# Editing a minibinder against a bacterial helix-turn-helix domain

The binder covers a mostly helical surface on the DNA binding HTH domain-containing protein from Pseudomonadota. Arginines and lysines give this surface a positive character, and among them lie a tyrosine, a valine and polar glutamines. All structures and effects on binding described here come from computation, with nothing measured.

Target sequence: MHFAERFSLGVTTPAKTVPVPDDQATLPKRLERYEASLIRETLAAHNGDVQQTLESLGIPRKTFYDKMQRHGINRSDYKSEA

Starting sequence of the 92-residue binder: MIAQIVAGLNKLAKNPKVAKKVEEKKDEIESMKDPKDAAEDAIDVVNSILNDAEKGDDDDDDDGGYTKEIIKDLTDFKEELIKFIDKLDADS

Predicted structure:
Amino acid sequence: MHFAERFSLGVTTPAKTVPVPDDQATLPKRLERYEASLIRETLAAHNGDVQQTLESLGIPRKTFYDKMQRHGINRSDYKSEA
Amino acid sequence: MIAQIVAGLNKLAKNPKVAKKVEEKKDEIESMKDPKDAAEDAIDVVNSILNDAEKGDDDDDDDGGYTKEIIKDLTDFKEELIKFIDKLDADS
């Protein structure tokens, strides 16, 4: 993979890149940040639709809402009002 | 069904901090036509409060200000809403 090349492709590539700060954060904290980013990104991809989001993530609804609570994520921020 | 969701939120709103968040969304939820959407929005309200209480956040009230009793009531209501949504999906 092209991790060492650091050039911008001008596109957000899901699931292939980890947000970079690569210092000071422990592995568990990095994993929590990645989990939160993945949930937010998946919610955005489905316009806040919970059913599609939890199916995409492959988790039960209770687990999904427990993670939303833990990370402070509100699906209303991603809803299409139309 | 939506009236029952709103009634549940109102019962939780006896705590002033809970009441504040409930009032922000109560009218919107009550005007909804789909009970599933209303339940999902109610879960969002409850989750926001629970996150506030669980993390001991950086808000003005640093101690959280929530009793264990209201936390339990919020958690129970959230689980009821989740079961309600799962029932709706199973019946469809």

The binder meets the target with its third and fourth helices. On helix 3, its E40 and D41 pair with the target's R75, I43 rests on the target's Y65, and N47 through E54 reach toward the target's Q69. On helix 4, its D86 and D89 pair with the target's R61. Every edit is in the binder, and each variant is compared with the parent sequence, meaning the best design so far.

1. What happens when D41E and N51H are made together on helix 3? The pair is predicted to stabilize the complex and becomes the parent sequence. E41 keeps the aspartate's salt bridges to the target's R75 and K79, with a longer reach. H51 preserves the hydrogen bond to the backbone of the target's Q69 and also lies against its G72. Either the reach or the added packing could account for the gain.

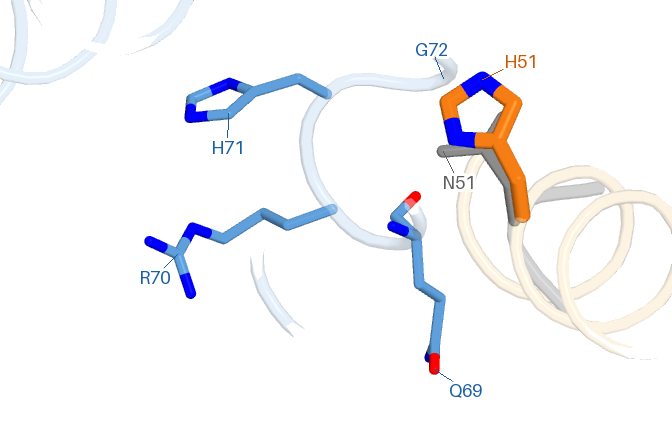
N51H near the target's Q69, R70, H71 and G72, with the old side chain in gray, the new one in orange and target residues in blue. Here and below, any dashes link polar atoms that lie close in one sampled model; the description keeps to bonds found in a majority of the models.

2. How do E40H, I43N, K78R and D89Q fare together? They are predicted to destabilize the complex severely, so the parent stays. No reliable placement emerges for the variant. In the parent, E40 touches the target's V50, I43 and K78 lie on its Y65, K78 also bonds to its D66 and Q69, and D89 pairs with its R61. Removing acids and a hydrophobic side chain plausibly suits this surface poorly, but no single edit can be blamed.

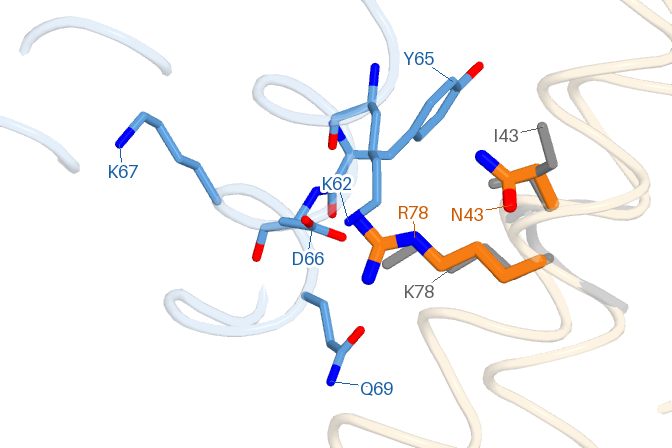
K78R and I43N, overlaid on the parent's pose, near the target's K62, Y65, D66 and Q69.

3. What follows from K36E, I43L, H51S and I85A? This combination is predicted to stabilize the complex, and all four edits enter the parent sequence. K36 had placed a positive charge near the target's R61, whereas E36 forms a salt bridge with it and a hydrogen bond to the target's Q51. L43 still rests on the target's Y65, A85 still touches its R61, and S51 keeps the backbone bond to its Q69 while packing there instead of on G72. The binder's E40 gains bonds to the target's R61 and R75, and D44 to its K79, though I82 leaves Y65. Turning repulsion into attraction is an appealing explanation, but the charge reversal is not tested alone.

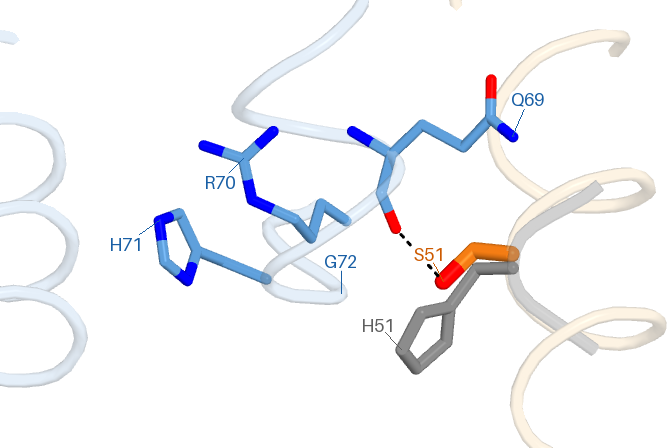
H51S beside the target's Q69, R70, H71 and G72.

4. Does A19K with S51H change anything? Predicted stability is about the same, and the parent is kept. Position 19, on helix 2, has no lasting contact with the target as either residue. H51 again packs on the target's G72 and holds the backbone bond to its Q69. Serine and histidine both seem adequate here, which suggests that the previous gain came from the other edits.

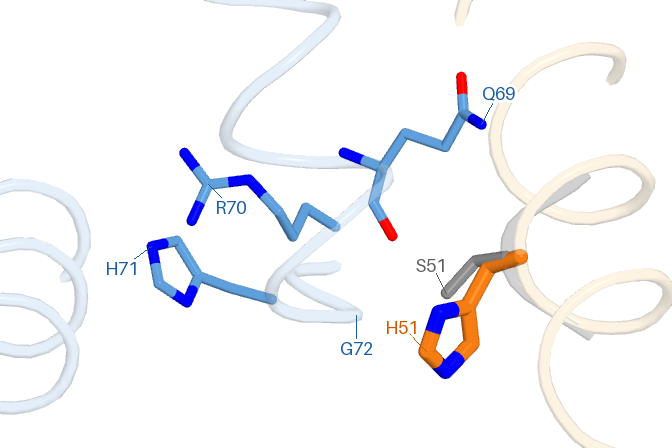
S51H next to the target's Q69, R70, H71 and G72.

5. What do M1S and E69K do? They leave the complex about as stable as before in the prediction, and neither is adopted. The binder's first residue sits in a loop and its position 69 on helix 4. Neither engages the target steadily before or after, which probably explains why even a charge reversal goes unnoticed.

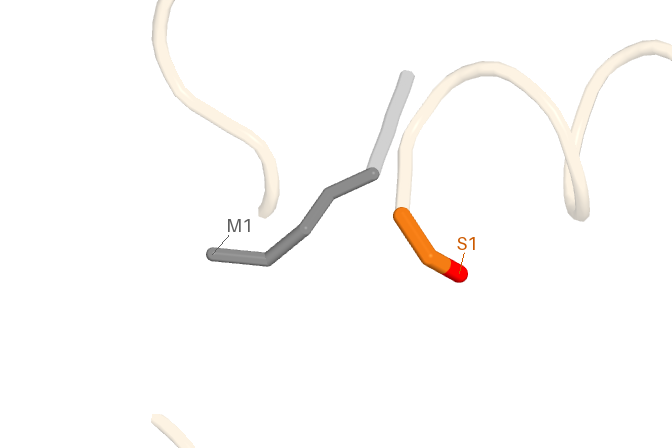
M1S, with no target residue near enough to be drawn.

6. What is the effect of M1S, L43I, S51N and A85I? A large destabilization is predicted, and the parent stands. S1 remains away from the interface, while I43 and I85 still touch the target's Y65 and R61, respectively. N51 gives up the backbone bond to the target's Q69 and instead reaches its G72 and N74. The binder's I82 regains Y65, but E36 loses the target's R61, E40 its backbone bond to R75, and N47 its packing on Y65. The three interface edits restore starting residues, so their cost may lie in how they jointly seat the helices.

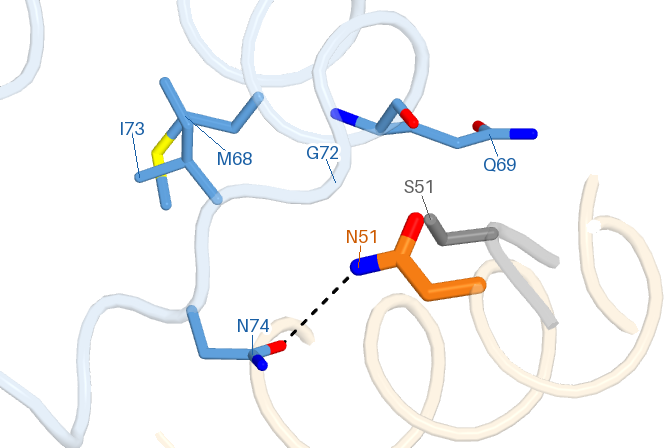
S51N among the target's M68, Q69, G72, I73 and N74.

7. How does the complex respond to E24A and E79D? Its predicted stability hardly moves, so the parent is retained. Position 24 on helix 2 makes no steady contact either way. On helix 4, the binder's D79 keeps the glutamate's salt bridge to the target's K62, so either length of acid appears to serve.

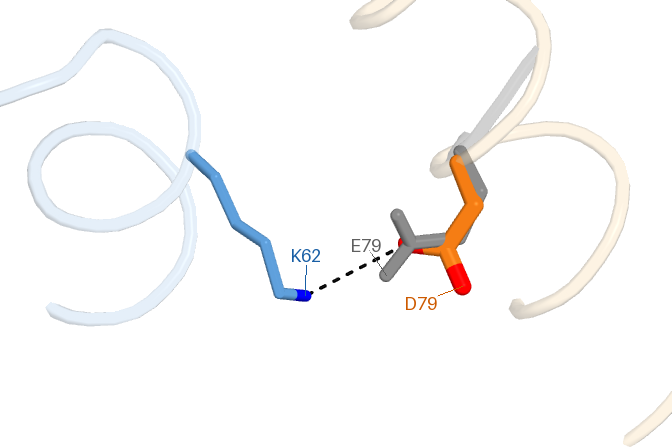
E79D beside the target's K62.

8. What about E36D with D86V? These edits are predicted to destabilize the complex greatly and are dropped. The variant has no dependable pose. In the parent, both positions pair with the target's R61, and E36 also bonds to its Q51. Aspartate shortens one side chain and valine removes the charge from the other, so weaker pairing with R61 is a reasonable inference, though their shares are unknown.

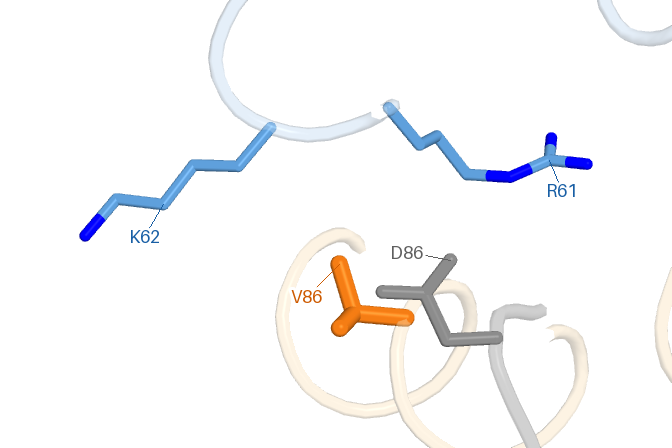
D86V near the target's R61 and K62.

9. Where do N47D and E79R lead? The prediction is a strongly destabilized complex, leaving the parent in place. N47 had bonded to the backbone of the target's Y65 and packed on its Y65 and Q69, but D47 only grazes that patch. R79 loses the salt bridge to the target's K62. The binder's S51 also lets go of the target's Q69, and K78 of its D66, while I82 regains Y65. Asparagine can donate a hydrogen bond to a backbone carbonyl and charged aspartate cannot, which may explain the loosening.

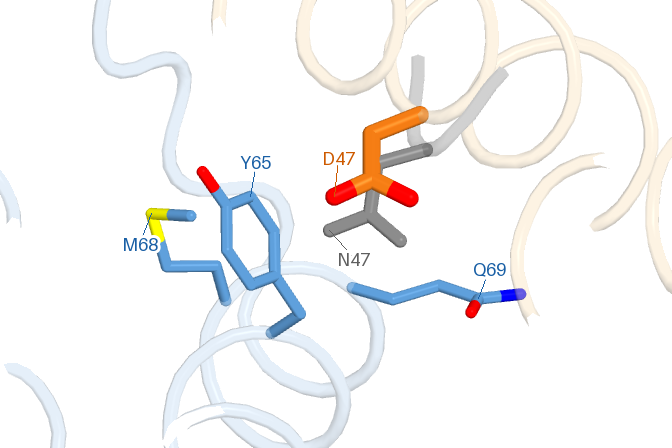
N47D near the target's Y65, M68 and Q69.

10. And if E79R is paired with S48G? No appreciable change in stability is predicted, and the parent carries on. S48 on helix 3 had only brushed the target's N74, and glycine makes no steady contact. R79 again loses the target's K62, and the binder's E40 loses its backbone bond to the target's R75. The K62 salt bridge thus looks dispensable, pointing to N47D as the likelier cause of the previous loss.

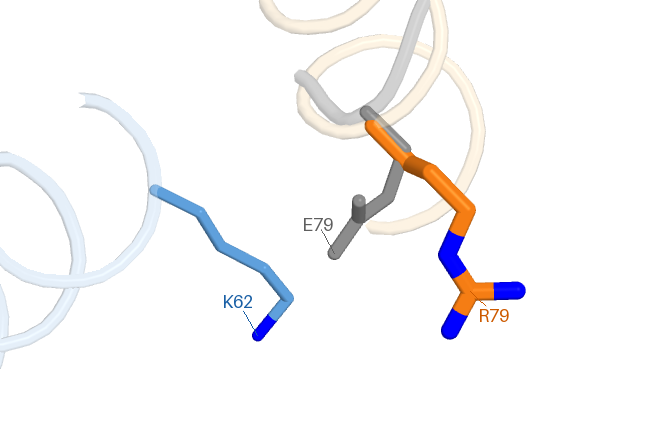
E79R beside the target's K62.

11. How do L43V and D44A affect the complex? They are predicted to destabilize it sharply and are not kept. V43 still touches the target's Y65. A44 still touches its R75 but cannot make the aspartate's salt bridges to R75 and K79. The binder's E40 loses its backbone bond to R75, and N47 stops packing on Y65 as I82 returns to it. The missing charge is a plausible cause, although the smaller valine may contribute.

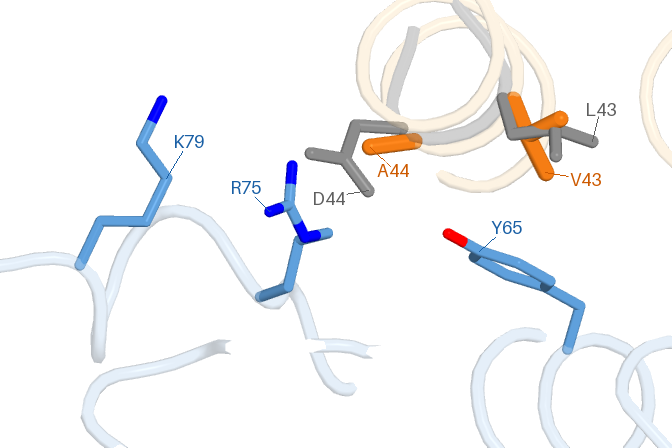
D44A and L43V with the target's Y65, R75 and K79.

12. What comes of E41M and D44F? Here the complex is predicted to be heavily destabilized, so the parent remains. Both acids had paired with the target's R75 and K79. Now the binder shifts, leaving M41 without a steady partner and F44 against the target's Q69. The binder's D37 takes over R75 and K79, E40 moves from the target's V50 to its Y65, and N47 loses its backbone bond to Y65. Hydrophobic side chains seem unable to hold helix 3 in position against these basic residues.

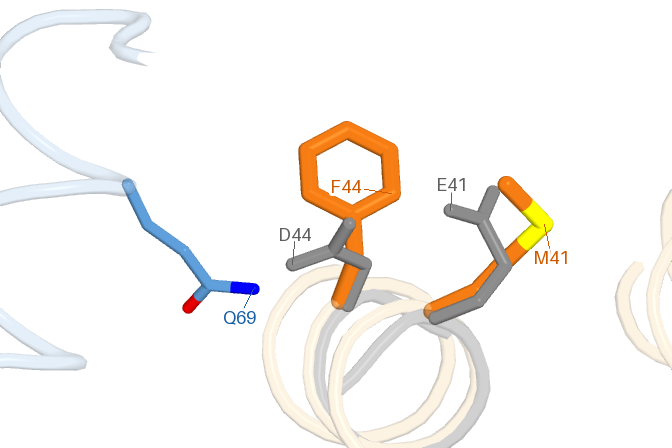
D44F and E41M, with the parent overlaid on the variant's pose and the target's Q69 drawn.

13. What results from E79Q and A85R on helix 4? The pair is predicted to destabilize the complex drastically and is set aside. No trustworthy pose is available to inspect. In the parent, E79 pairs with the target's K62 and A85 touches its R61. Since variant 10 tolerates losing the K62 bridge, suspicion falls on A85R, which would put a bulky positive group beside another arginine.

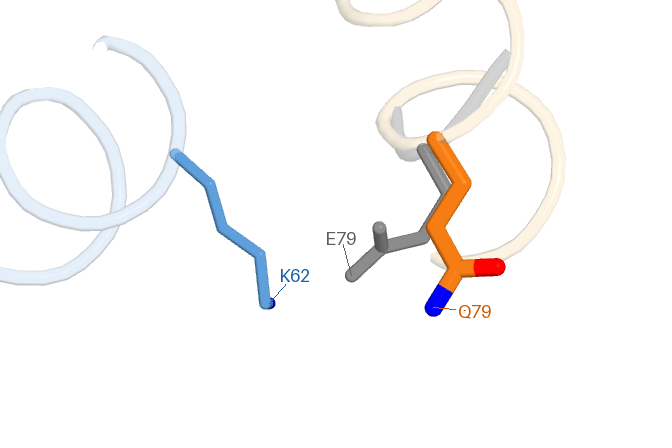
E79Q, overlaid on the parent's pose, near the target's K62.

14. What happens when S51H and E79D are combined? Predicted stability stays level, and the parent is unchanged. H51 keeps the backbone bond to the target's Q69 and moves its packing to G72, while D79 still pairs with the target's K62. This agrees with variants 4 and 7, where each edit preserves the same polar contact.

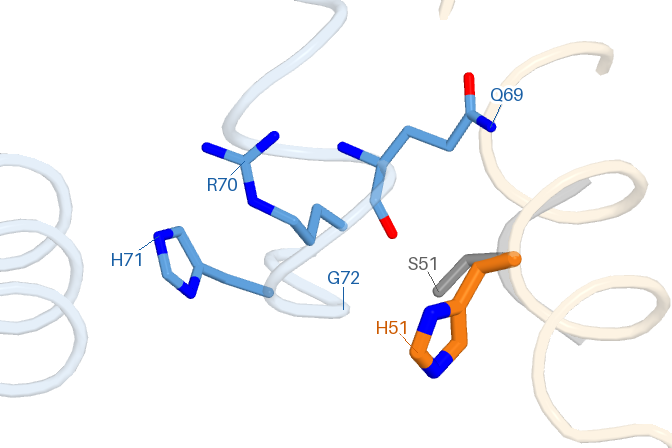
S51H alongside the target's Q69, R70, H71 and G72.

15. How do E36T, E40W, E41W and S51N perform? Together they are predicted to destabilize the complex profoundly, and none is retained. The binder's position becomes uncertain. The three glutamates had between them engaged the target's V50, Q51, R61, R75 and K79, and S51 had bonded to its Q69. Lost negative charge and the bulk of the tryptophans could both matter, but their effects cannot be separated.

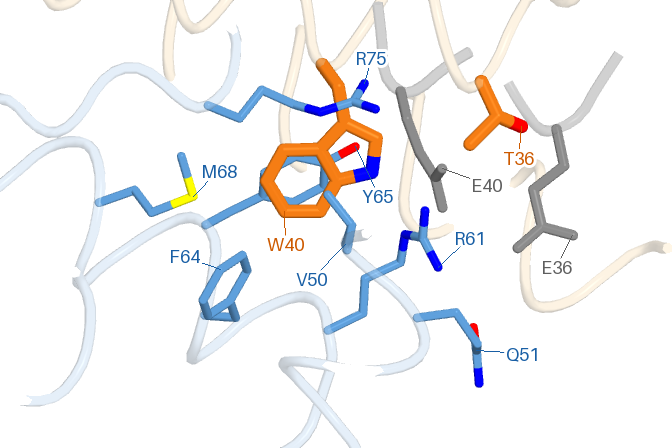
E40W and E36T near the target's V50, Q51, R61, Y65 and R75.

16. What do A85M and D89N bring? They are predicted to destabilize the complex, and the parent holds. M85 still packs on the target's R61. D89 had a salt bridge to R61 and a hydrogen bond to the target's Q51, but N89 scarcely reaches either. The binder's E36 and E40 also lose R61, and E40 its backbone bond to the target's R75. Extra bulk, lost charge or both may disturb the acids gathered around R61.

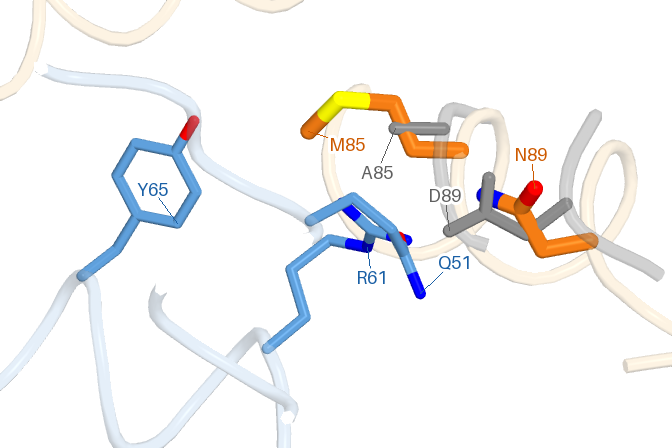
D89N and A85M near the target's Q51, R61 and Y65.

17. What is the result of E41Q with L43I? The complex is predicted to be neither stabilized nor destabilized to any clear degree, so the parent is kept. Q41 trades salt bridges with the target's R75 and K79 for a hydrogen bond to K79, and I43 stays on its Y65. The binder's E40 and K78 gain bonds to Y65, while E40 loses the R75 backbone, D44 loses K79 and N47 loses its Y65 packing. Position 41 can apparently do without charge, and L43I alone is unlikely to explain variant 6.

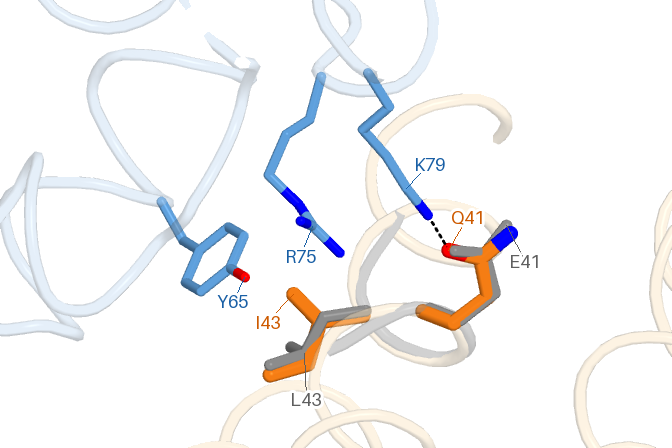
E41Q and L43I with the target's Y65, R75 and K79.

The best design overall is variant 3, which differs from the start by K36E, D41E, I43L, N51S and I85A. It is predicted to form a much more stable complex than the starting design, with a confidently modelled interface.

Final sequence: MIAQIVAGLNKLAKNPKVAKKVEEKKDEIESMKDPEDAAEEALDVVNSILSDAEKGDDDDDDDGGYTKEIIKDLTDFKEELIKFADKLDADS

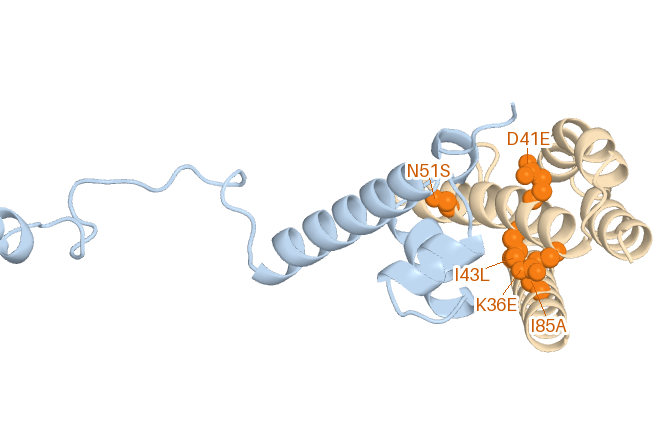
The whole final complex, with the target in pale blue, the binder in pale orange and side chains that differ from the start as orange spheres.

For this target, the predictions favor acids around its arginines. The binder's E36, E40, D86 and D89 surround the target's R61, with I82 and a small A85 packed alongside. The binder's D44 and E41 meet the target's R75 and K79, although glutamine is tolerated at 41. The target's Y65 and Q69 are served by leucine or isoleucine at binder position 43, asparagine at 47, L50 and K78, and serine or histidine at 51. Binder position 79 is permissive, as the tested positions outside the interface appear to be.

The predictions disfavor positive or bulky groups beside the target's R61, stripping acids from around it, hydrophobic replacements for the binder's D44, and an acid at binder position 47. Because every variant combines edits, these preferences remain inferences about individual residues.